# Tuning a minibinder against a bacterial CYTH domain

The target was a bacterial CYTH domain-containing protein, and the binder was a 63-residue miniprotein with three helices.

Target sequence: MQPKYSELEIERCWLVDETLLPELDSLPMQLITDKYLDNSRLRLRKVEYRGELQYKLCKKYGKTSKISEPITNLYLSREEYHALAHIPGQELIRERYSYSCQGVDFSINVVVGKKAPVIVEAEFESEADAYECEPPPFCIQEVSSDSSYEAVRFVAYRTEN

Starting binder: RAAAAFFPDGDRFDPESFNLKAFEDTYLNSSSGTPEERERRRGQLEVLAEDLRELFARQRARR

Predicted structure:
Amino acid sequence: MQPKYSELEIERCWLVDETLLPELDSLPMQLITDKYLDNSRLRLRKVEYRGELQYKLCKKYGKTSKISEPITNLYLSREEYHALAHIPGQELIRERYSYSCQGVDFSINVVVGKKAPVIVEAEFESEADAYECEPPPFCIQEVSSDSSYEAVRFVAYRTEN
Amino acid sequence: RAAAAFFPDGDRFDPESFNLKAFEDTYLNSSSGTPEERERRRGQLEVLAEDLRELFARQRARR
């Protein structure tokens, strides 16, 4: 039974062999700034794509299966985002590249400024569709149910200089 | 000036000065869609505002 006003996110994730990745600078890219608000399940997000900005506040309720998690999204104006951005939290910036393969839209996620793993993700409309998916050949290990590879964990990784 | 209504002192997060009621009212005024879509967005706001209230309460209790 899903929480009231939530939607189900069905998502699979993989580690990659970086030597096999396509040329990322030829792919569409979203610049994602996440702030994980301290002492909460809330993530504040700004997405920049082709000069356009979108903002949301997301609550993640915790996985209900290996690949499914209820979430609630609240889509924000710029002013609402900036008001909430004053709340203490930990920031993570990622470049999210779009990669379509065999009718599935994958994202290749690269953390900016940290030596974190590259993570490939794909979202699905159903678990059946998810389990029928074969990932691209550069995906080498599925980590969908391994919480150590959740993006929030990467905020603690060492900053590169 | 909606950001100023939420945080009058601007520089520093202060949970006692954040006007969550004004935030909620501003959000609901900007919503559009069918009555069902608006009710869903109102419910989503109510859920997340509860989380924000808890967060602010914890921040007030620190030091």

The target's site combined a helix bearing E80, A83, L84 and H86 with strands bearing L42, L57, K59, T72 and L74. Loop residues, including Y5, N39, I87 and P88, bordered it. All structures and binding effects described here came from computation, not experiment.

## 1. R12E and Q59L

Binder loop residue R12 had no lasting target contact, while Q59, in helix 3, rested on target P88. The mutant outperformed the start in silico, and both changes were kept. E12 stayed clear of the target and L59 still met P88. Leucine may suit proline's nonpolar ring, but neither change was tested alone.

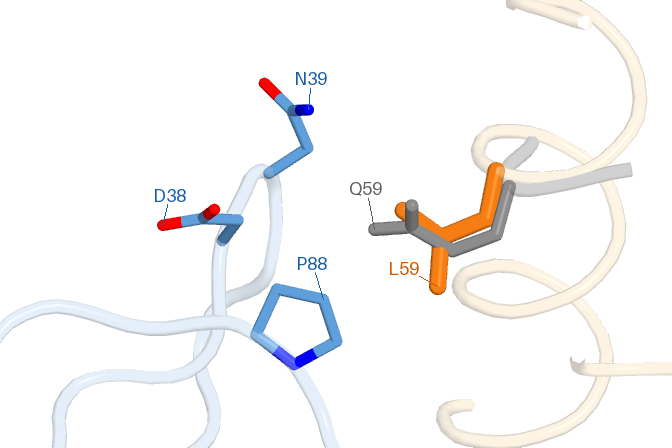
Q59L near target N39 and P88, with the old side chain gray, the new one orange and target residues blue. In every panel, a dashed line is a polar contact in that particular model; the discussion ignores those that don't recur across predictions.

## 2. R1V and G43E

The binder's R1 made no persistent contact, and G43, in helix 3, grazed target Y5. This pair underperformed the best design so far by a wide margin in silico. No reliable pose emerged. Glutamate may have been too bulky for the space glycine occupied.

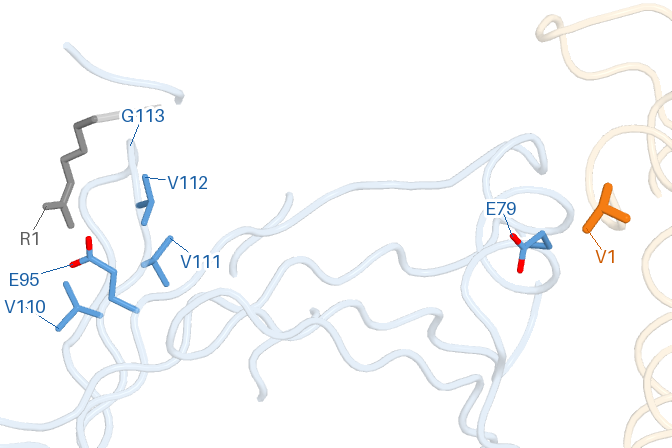
R1V overlaid on the earlier pose, with target E79, E95 and V110 to G113.

## 3. G43E and Q44H

These helix 3 neighbours lay by target Y5 and T72, respectively. In silico, the mutant underperformed badly, and its placement was uncertain. Sharing G43E with mutant 2 cast suspicion on that glutamate without proving it responsible.

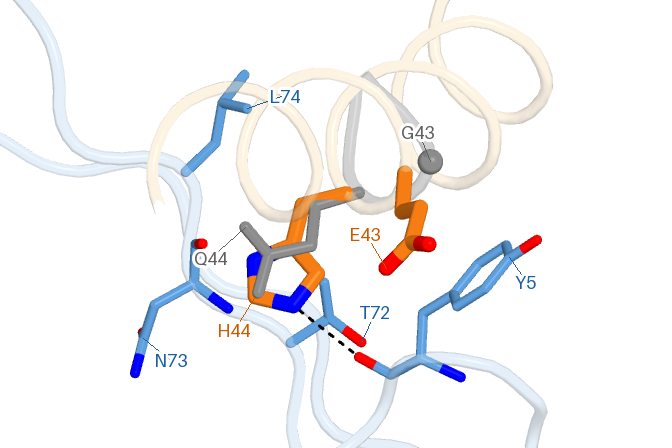
G43E and Q44H beside target Y5, T72, N73 and L74.

## 4. R1Y, A2L, F13Y and L52F

Binder R1 and A2 had no stable contacts. Loop residue F13 covered target H86, I87 and P88, and helix 3's L52 met target L42. The mutant greatly underperformed in silico. L2 reached target E79, but Y13 retained only H86, and F52 traded L42 for L57 and L84. The larger side chains may have disturbed a close fit.

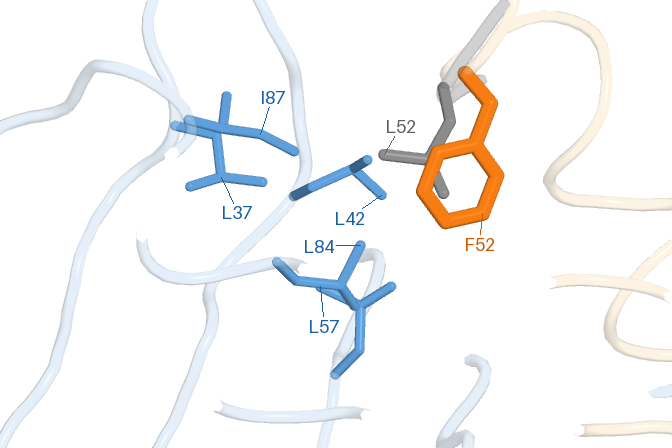
L52F among target L37, L42, L57, L84 and I87.

## 5. A3V and Q44H

A3, in the binder's first helix, lacked a regular partner, while Q44 lay against target T72. Again the result was severe underperformance in silico. V3 reached target H82 and H44 added target L74, but binder Y27 lost its hydrogen bond to the target Y75 backbone. The new contacts did not explain so large a drop.

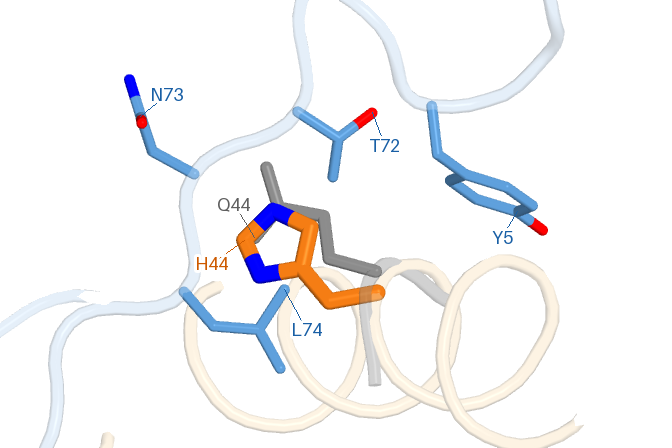
Q44H with target Y5, T72, N73 and L74.

## 6. R40E, Q44D, L45E and F56Y

In helix 3, R40 touched target Y5 and hydrogen-bonded to the S6 backbone. Q44, L45 and F56 met target T72, L74 and I87, respectively. The mutant underperformed heavily in silico, with no dependable pose. Clustering acids here, one against a leucine, probably made burial costly.

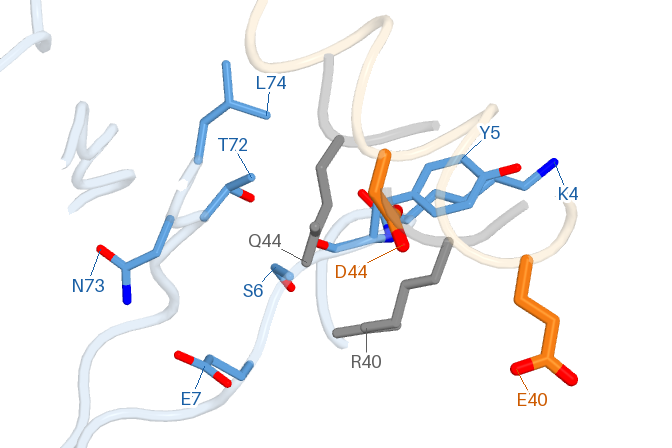
Q44D and R40E overlaid on the earlier pose, near target Y5, S6, T72 and L74.

## 7. F18E, Y27H, L45I and D51N

Binder loop residue F18 covered target A83 and L84, while helix 2's Y27 met target L74, Y75 and E80. Binder L45 also touched L74, and D51 formed a salt bridge with target K59. Together the changes underperformed sharply in silico and left the pose unresolved. Charge on the nonpolar A83 and L84 patch was one plausible cause.

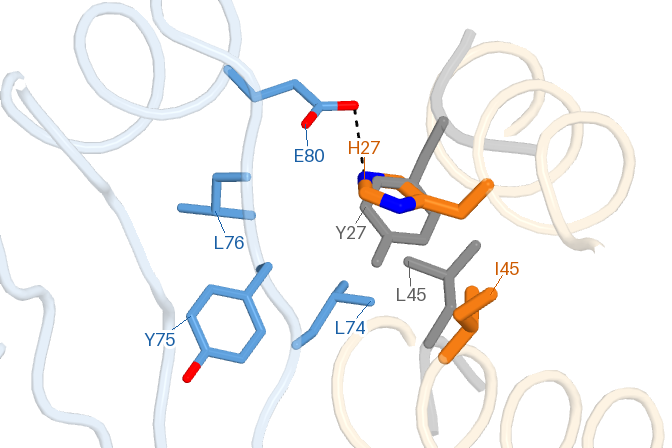
Y27H and L45I near target L74, Y75, L76 and E80.

## 8. F13A, F18L, D51Y and L55N

The binder's F13 and F18 lay along the target helix, D51 paired with target K59, and L55 met target L37 and I87. This mutant underperformed in silico. The pose shifted, A13 and L18 disengaged, and N55 only brushed target N39. Y51 spread over target L37, S40, L42 and I87, apparently without making up for the lost packing.

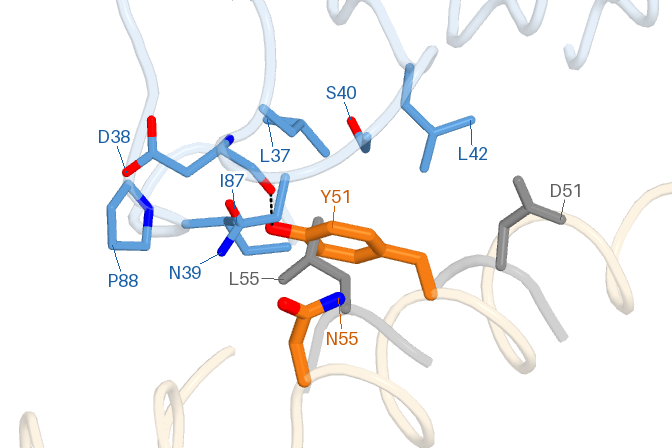
D51Y and L55N with target L37, N39, L42 and I87.

## 9. F23L and S30V

In binder helix 2, F23 lay across target E80, A83 and L84, while S30 skimmed E80. The pair underperformed by a large margin in silico. L23 kept only E80, and V30 had no lasting contact. Leucine, though hydrophobic, probably lacked the ring's reach.

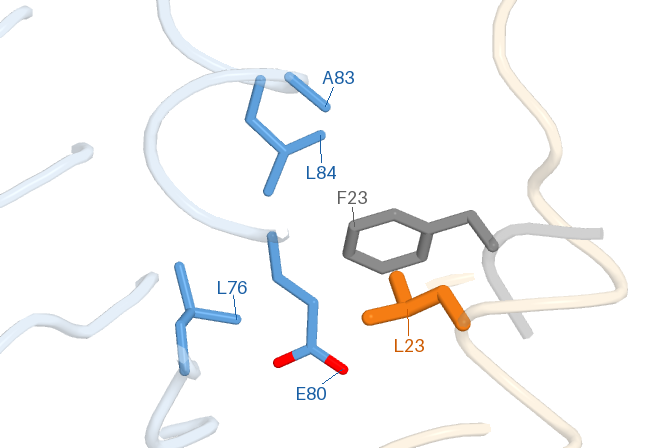
F23L beside target L76, E80, A83 and L84.

## 10. T26H, Y27V, Q44H and D51S

Binder T26 grazed target E80, and Y27 met target L74, Y75 and E80. Binder Q44 touched target T72, and D51 paired with target K59. The mutant outperformed the best design so far in silico, and all four changes were carried forward.

H26 hydrogen-bonded to E80, V27 retained L74 and E80, and S51 hydrogen-bonded to K59. H44 added target Y5 and a hydrogen bond to the target N73 backbone. Binder R41 took over the bond to Y75's backbone, perhaps using room the tyrosine had vacated. Given mutants 3 and 5, any benefit of H44 seemed to depend on the accompanying changes.

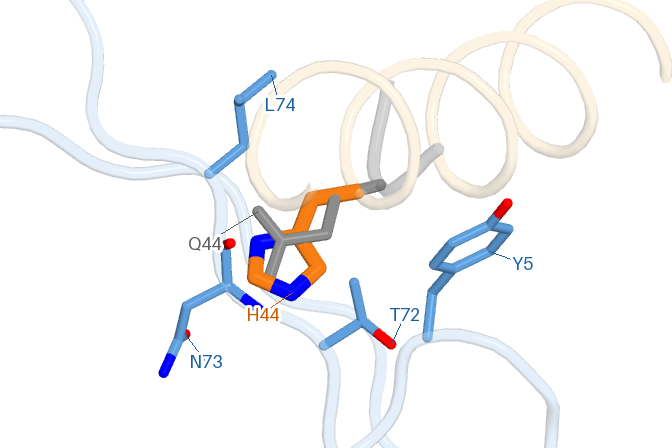
Q44H against target Y5, T72, N73 and L74.

## 11. A22R and R41N

A22, in binder helix 2, had no enduring contact, while helix 3's R41 lay on target L74 and bonded to the Y75 backbone. In silico, this mutant underperformed the new best design so far. R22 found no partner, and N41 only skimmed L74. Asparagine was probably too short to reach the backbone.

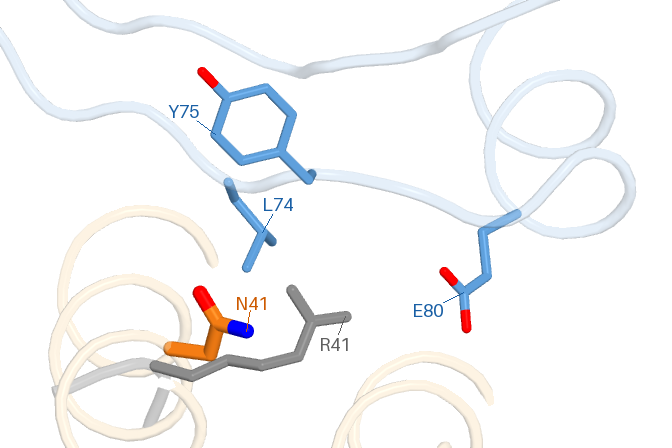
R41N near target L74, Y75 and E80.

## 12. F23K and L45A

Binder F23 rested on target E80 and L84, and L45 on target L74. The mutant underperformed drastically in silico and could not be placed with confidence. Although lysine could in principle pair with E80, both changes removed hydrophobic surface that probably seated the binder.

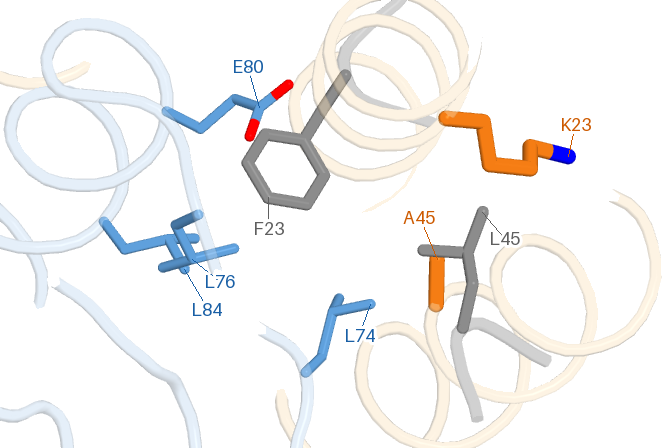
F23K and L45A overlaid on the earlier pose, with target L74, E80 and L84.

## 13. F7Y, F13Q, F18D and L45I

The binder's loop phenylalanines together covered target A83, L84, H86, I87 and P88, while L45 met target L74. A large underperformance followed in silico, with no trustworthy pose. Polar replacements likely suited this mostly nonpolar surface poorly, though L45I could also have contributed.

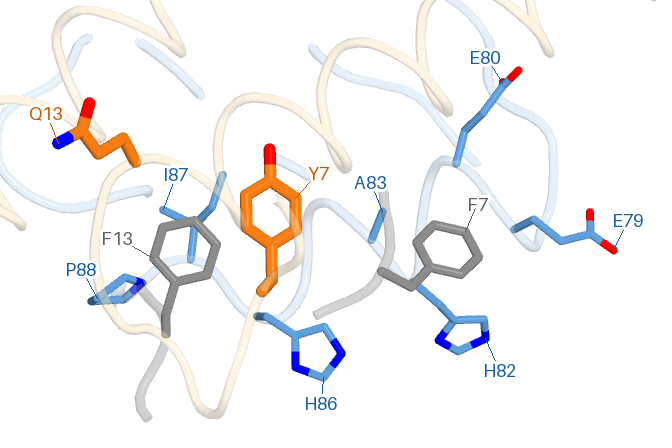
F7Y and F13Q overlaid on the earlier pose, near target A83, H86, I87 and P88.

## 14. F6L and F7L

Both binder rings, at the end of helix 1 and just beyond it, touched target A83. The mutant roughly matched the best design so far in silico and was not kept. L6 held A83, while L7 brushed target H82, A83 and H86. These rings appeared dispensable.

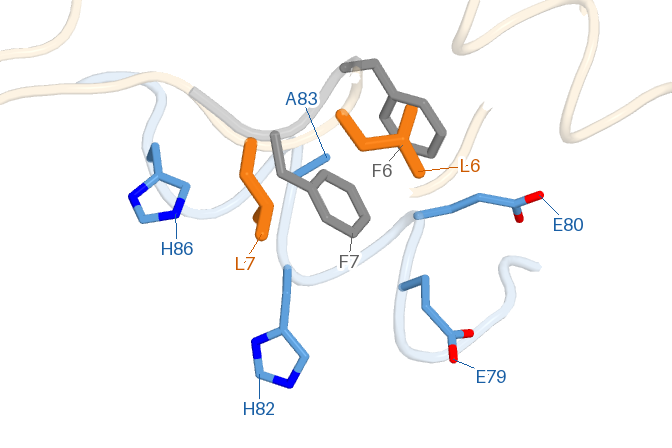
F6L and F7L beside target H82, A83 and H86.

## 15. F13L and F56R

Binder F13 spanned target H86, I87 and P88, and helix 3's F56 also met I87. The pair underperformed in silico. L13 only grazed H86, and R56 made no stable contact. Losing both rings from I87 was the likely cost.

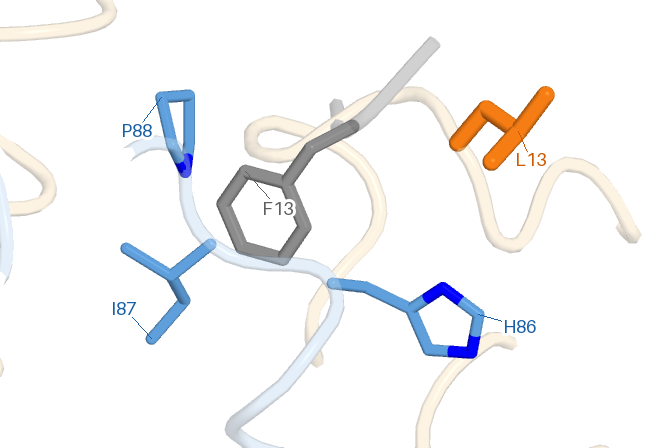
F13L with target H86, I87 and P88.

## 16. G43V, L48F, R58N and L59V

Along binder helix 3, G43 skimmed target Y5, and L48 nestled among target L57, K59, T72 and L74. Binder R58 bonded to the target N39 backbone, and L59 brushed target P88. In silico, the mutant underperformed severely. V43 pressed on Y5 and F48 touched more of the strands, but N58 lost the bond and V59 disengaged. The added bulk may have unseated the helix.

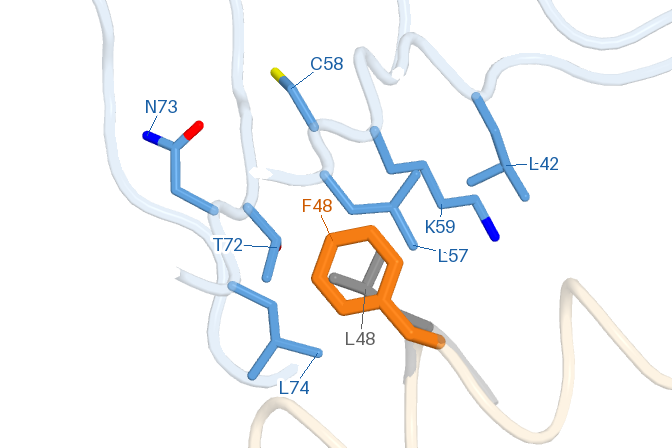
L48F among target L42, L57, K59, T72 and L74.

## 17. F6L, F13I, V27Y and S51D

Binder F6 touched target A83, and F13 covered target H86 to P88. Binder V27 met target L74 and E80, while S51 bonded to target K59. This mutant, which restored two starting residues, strongly underperformed in silico. D51 regained the salt bridge, but I13 kept only H86, and binder R41 lost target L74 and Y75. That fitted the idea of Y27 competing with R41, although F13I offered another explanation.

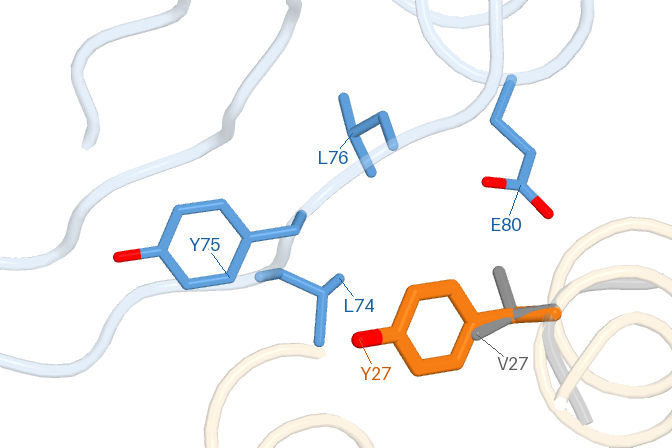
V27Y near target L74, Y75, L76 and E80.

## 18. F18R and E46V

Binder F18 covered target A83 and L84, while helix 3's E46 grazed target Y5. The mutant underperformed in silico. Neither new residue held a contact, and arginine was presumably a poor match for the nonpolar patch.

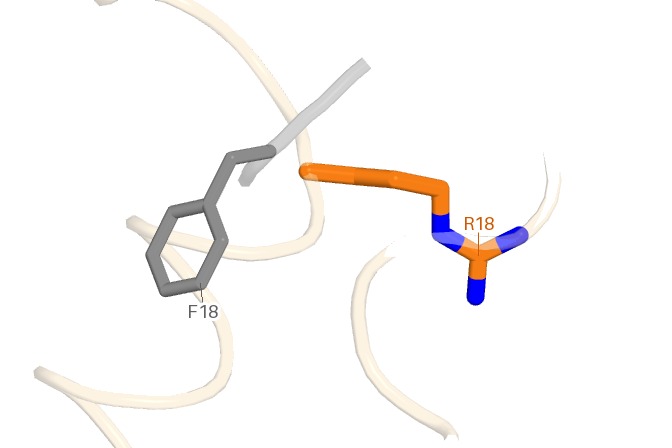
F18R with the old binder overlaid on the new pose and no target residue close enough to draw.

## The resulting design

Mutant 10 was the best overall, carrying R12E, T26H, Y27V, Q44H, D51S and Q59L. It outperformed the start in silico, with a confidently predicted interface.

Final binder: RAAAAFFPDGDEFDPESFNLKAFEDHVLNSSSGTPEERERRRGHLEVLAESLRELFARLRARR

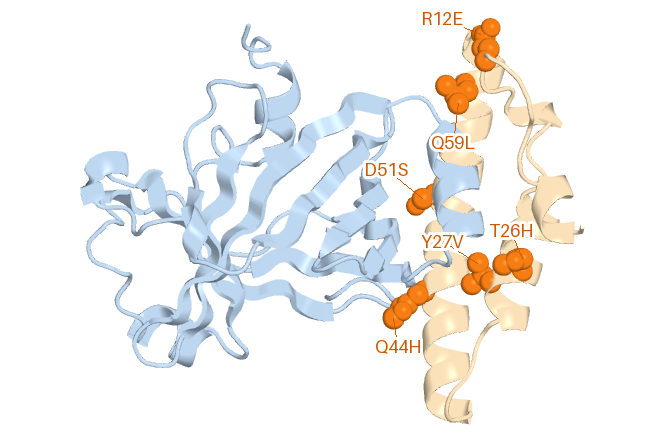
The final complex, with the target pale blue, the binder pale orange and side chains differing from the start as orange spheres.

## What this target wants

The predictions favored phenylalanines at binder positions 13, 18 and 23, covering the target from E80 to P88. Every mutant replacing one underperformed, whereas positions 6 and 7 tolerated leucine. On the target's strands, they favored binder leucines at 45, 48, 52 and 55, with F56 against target I87.

Around this core, the favored polar pairings were binder H26 with target E80 and binder S51 with target K59. Binder R41, H44 and R58 bonded to the target backbone at Y75, N73 and N39, respectively, alongside a small valine at binder position 27.

The predictions argued against charge in the hydrophobic core, larger residues at binder positions 43, 48 and 52, and shortening R41. Because changes always came in groups, these preferences remain inferences about individual positions.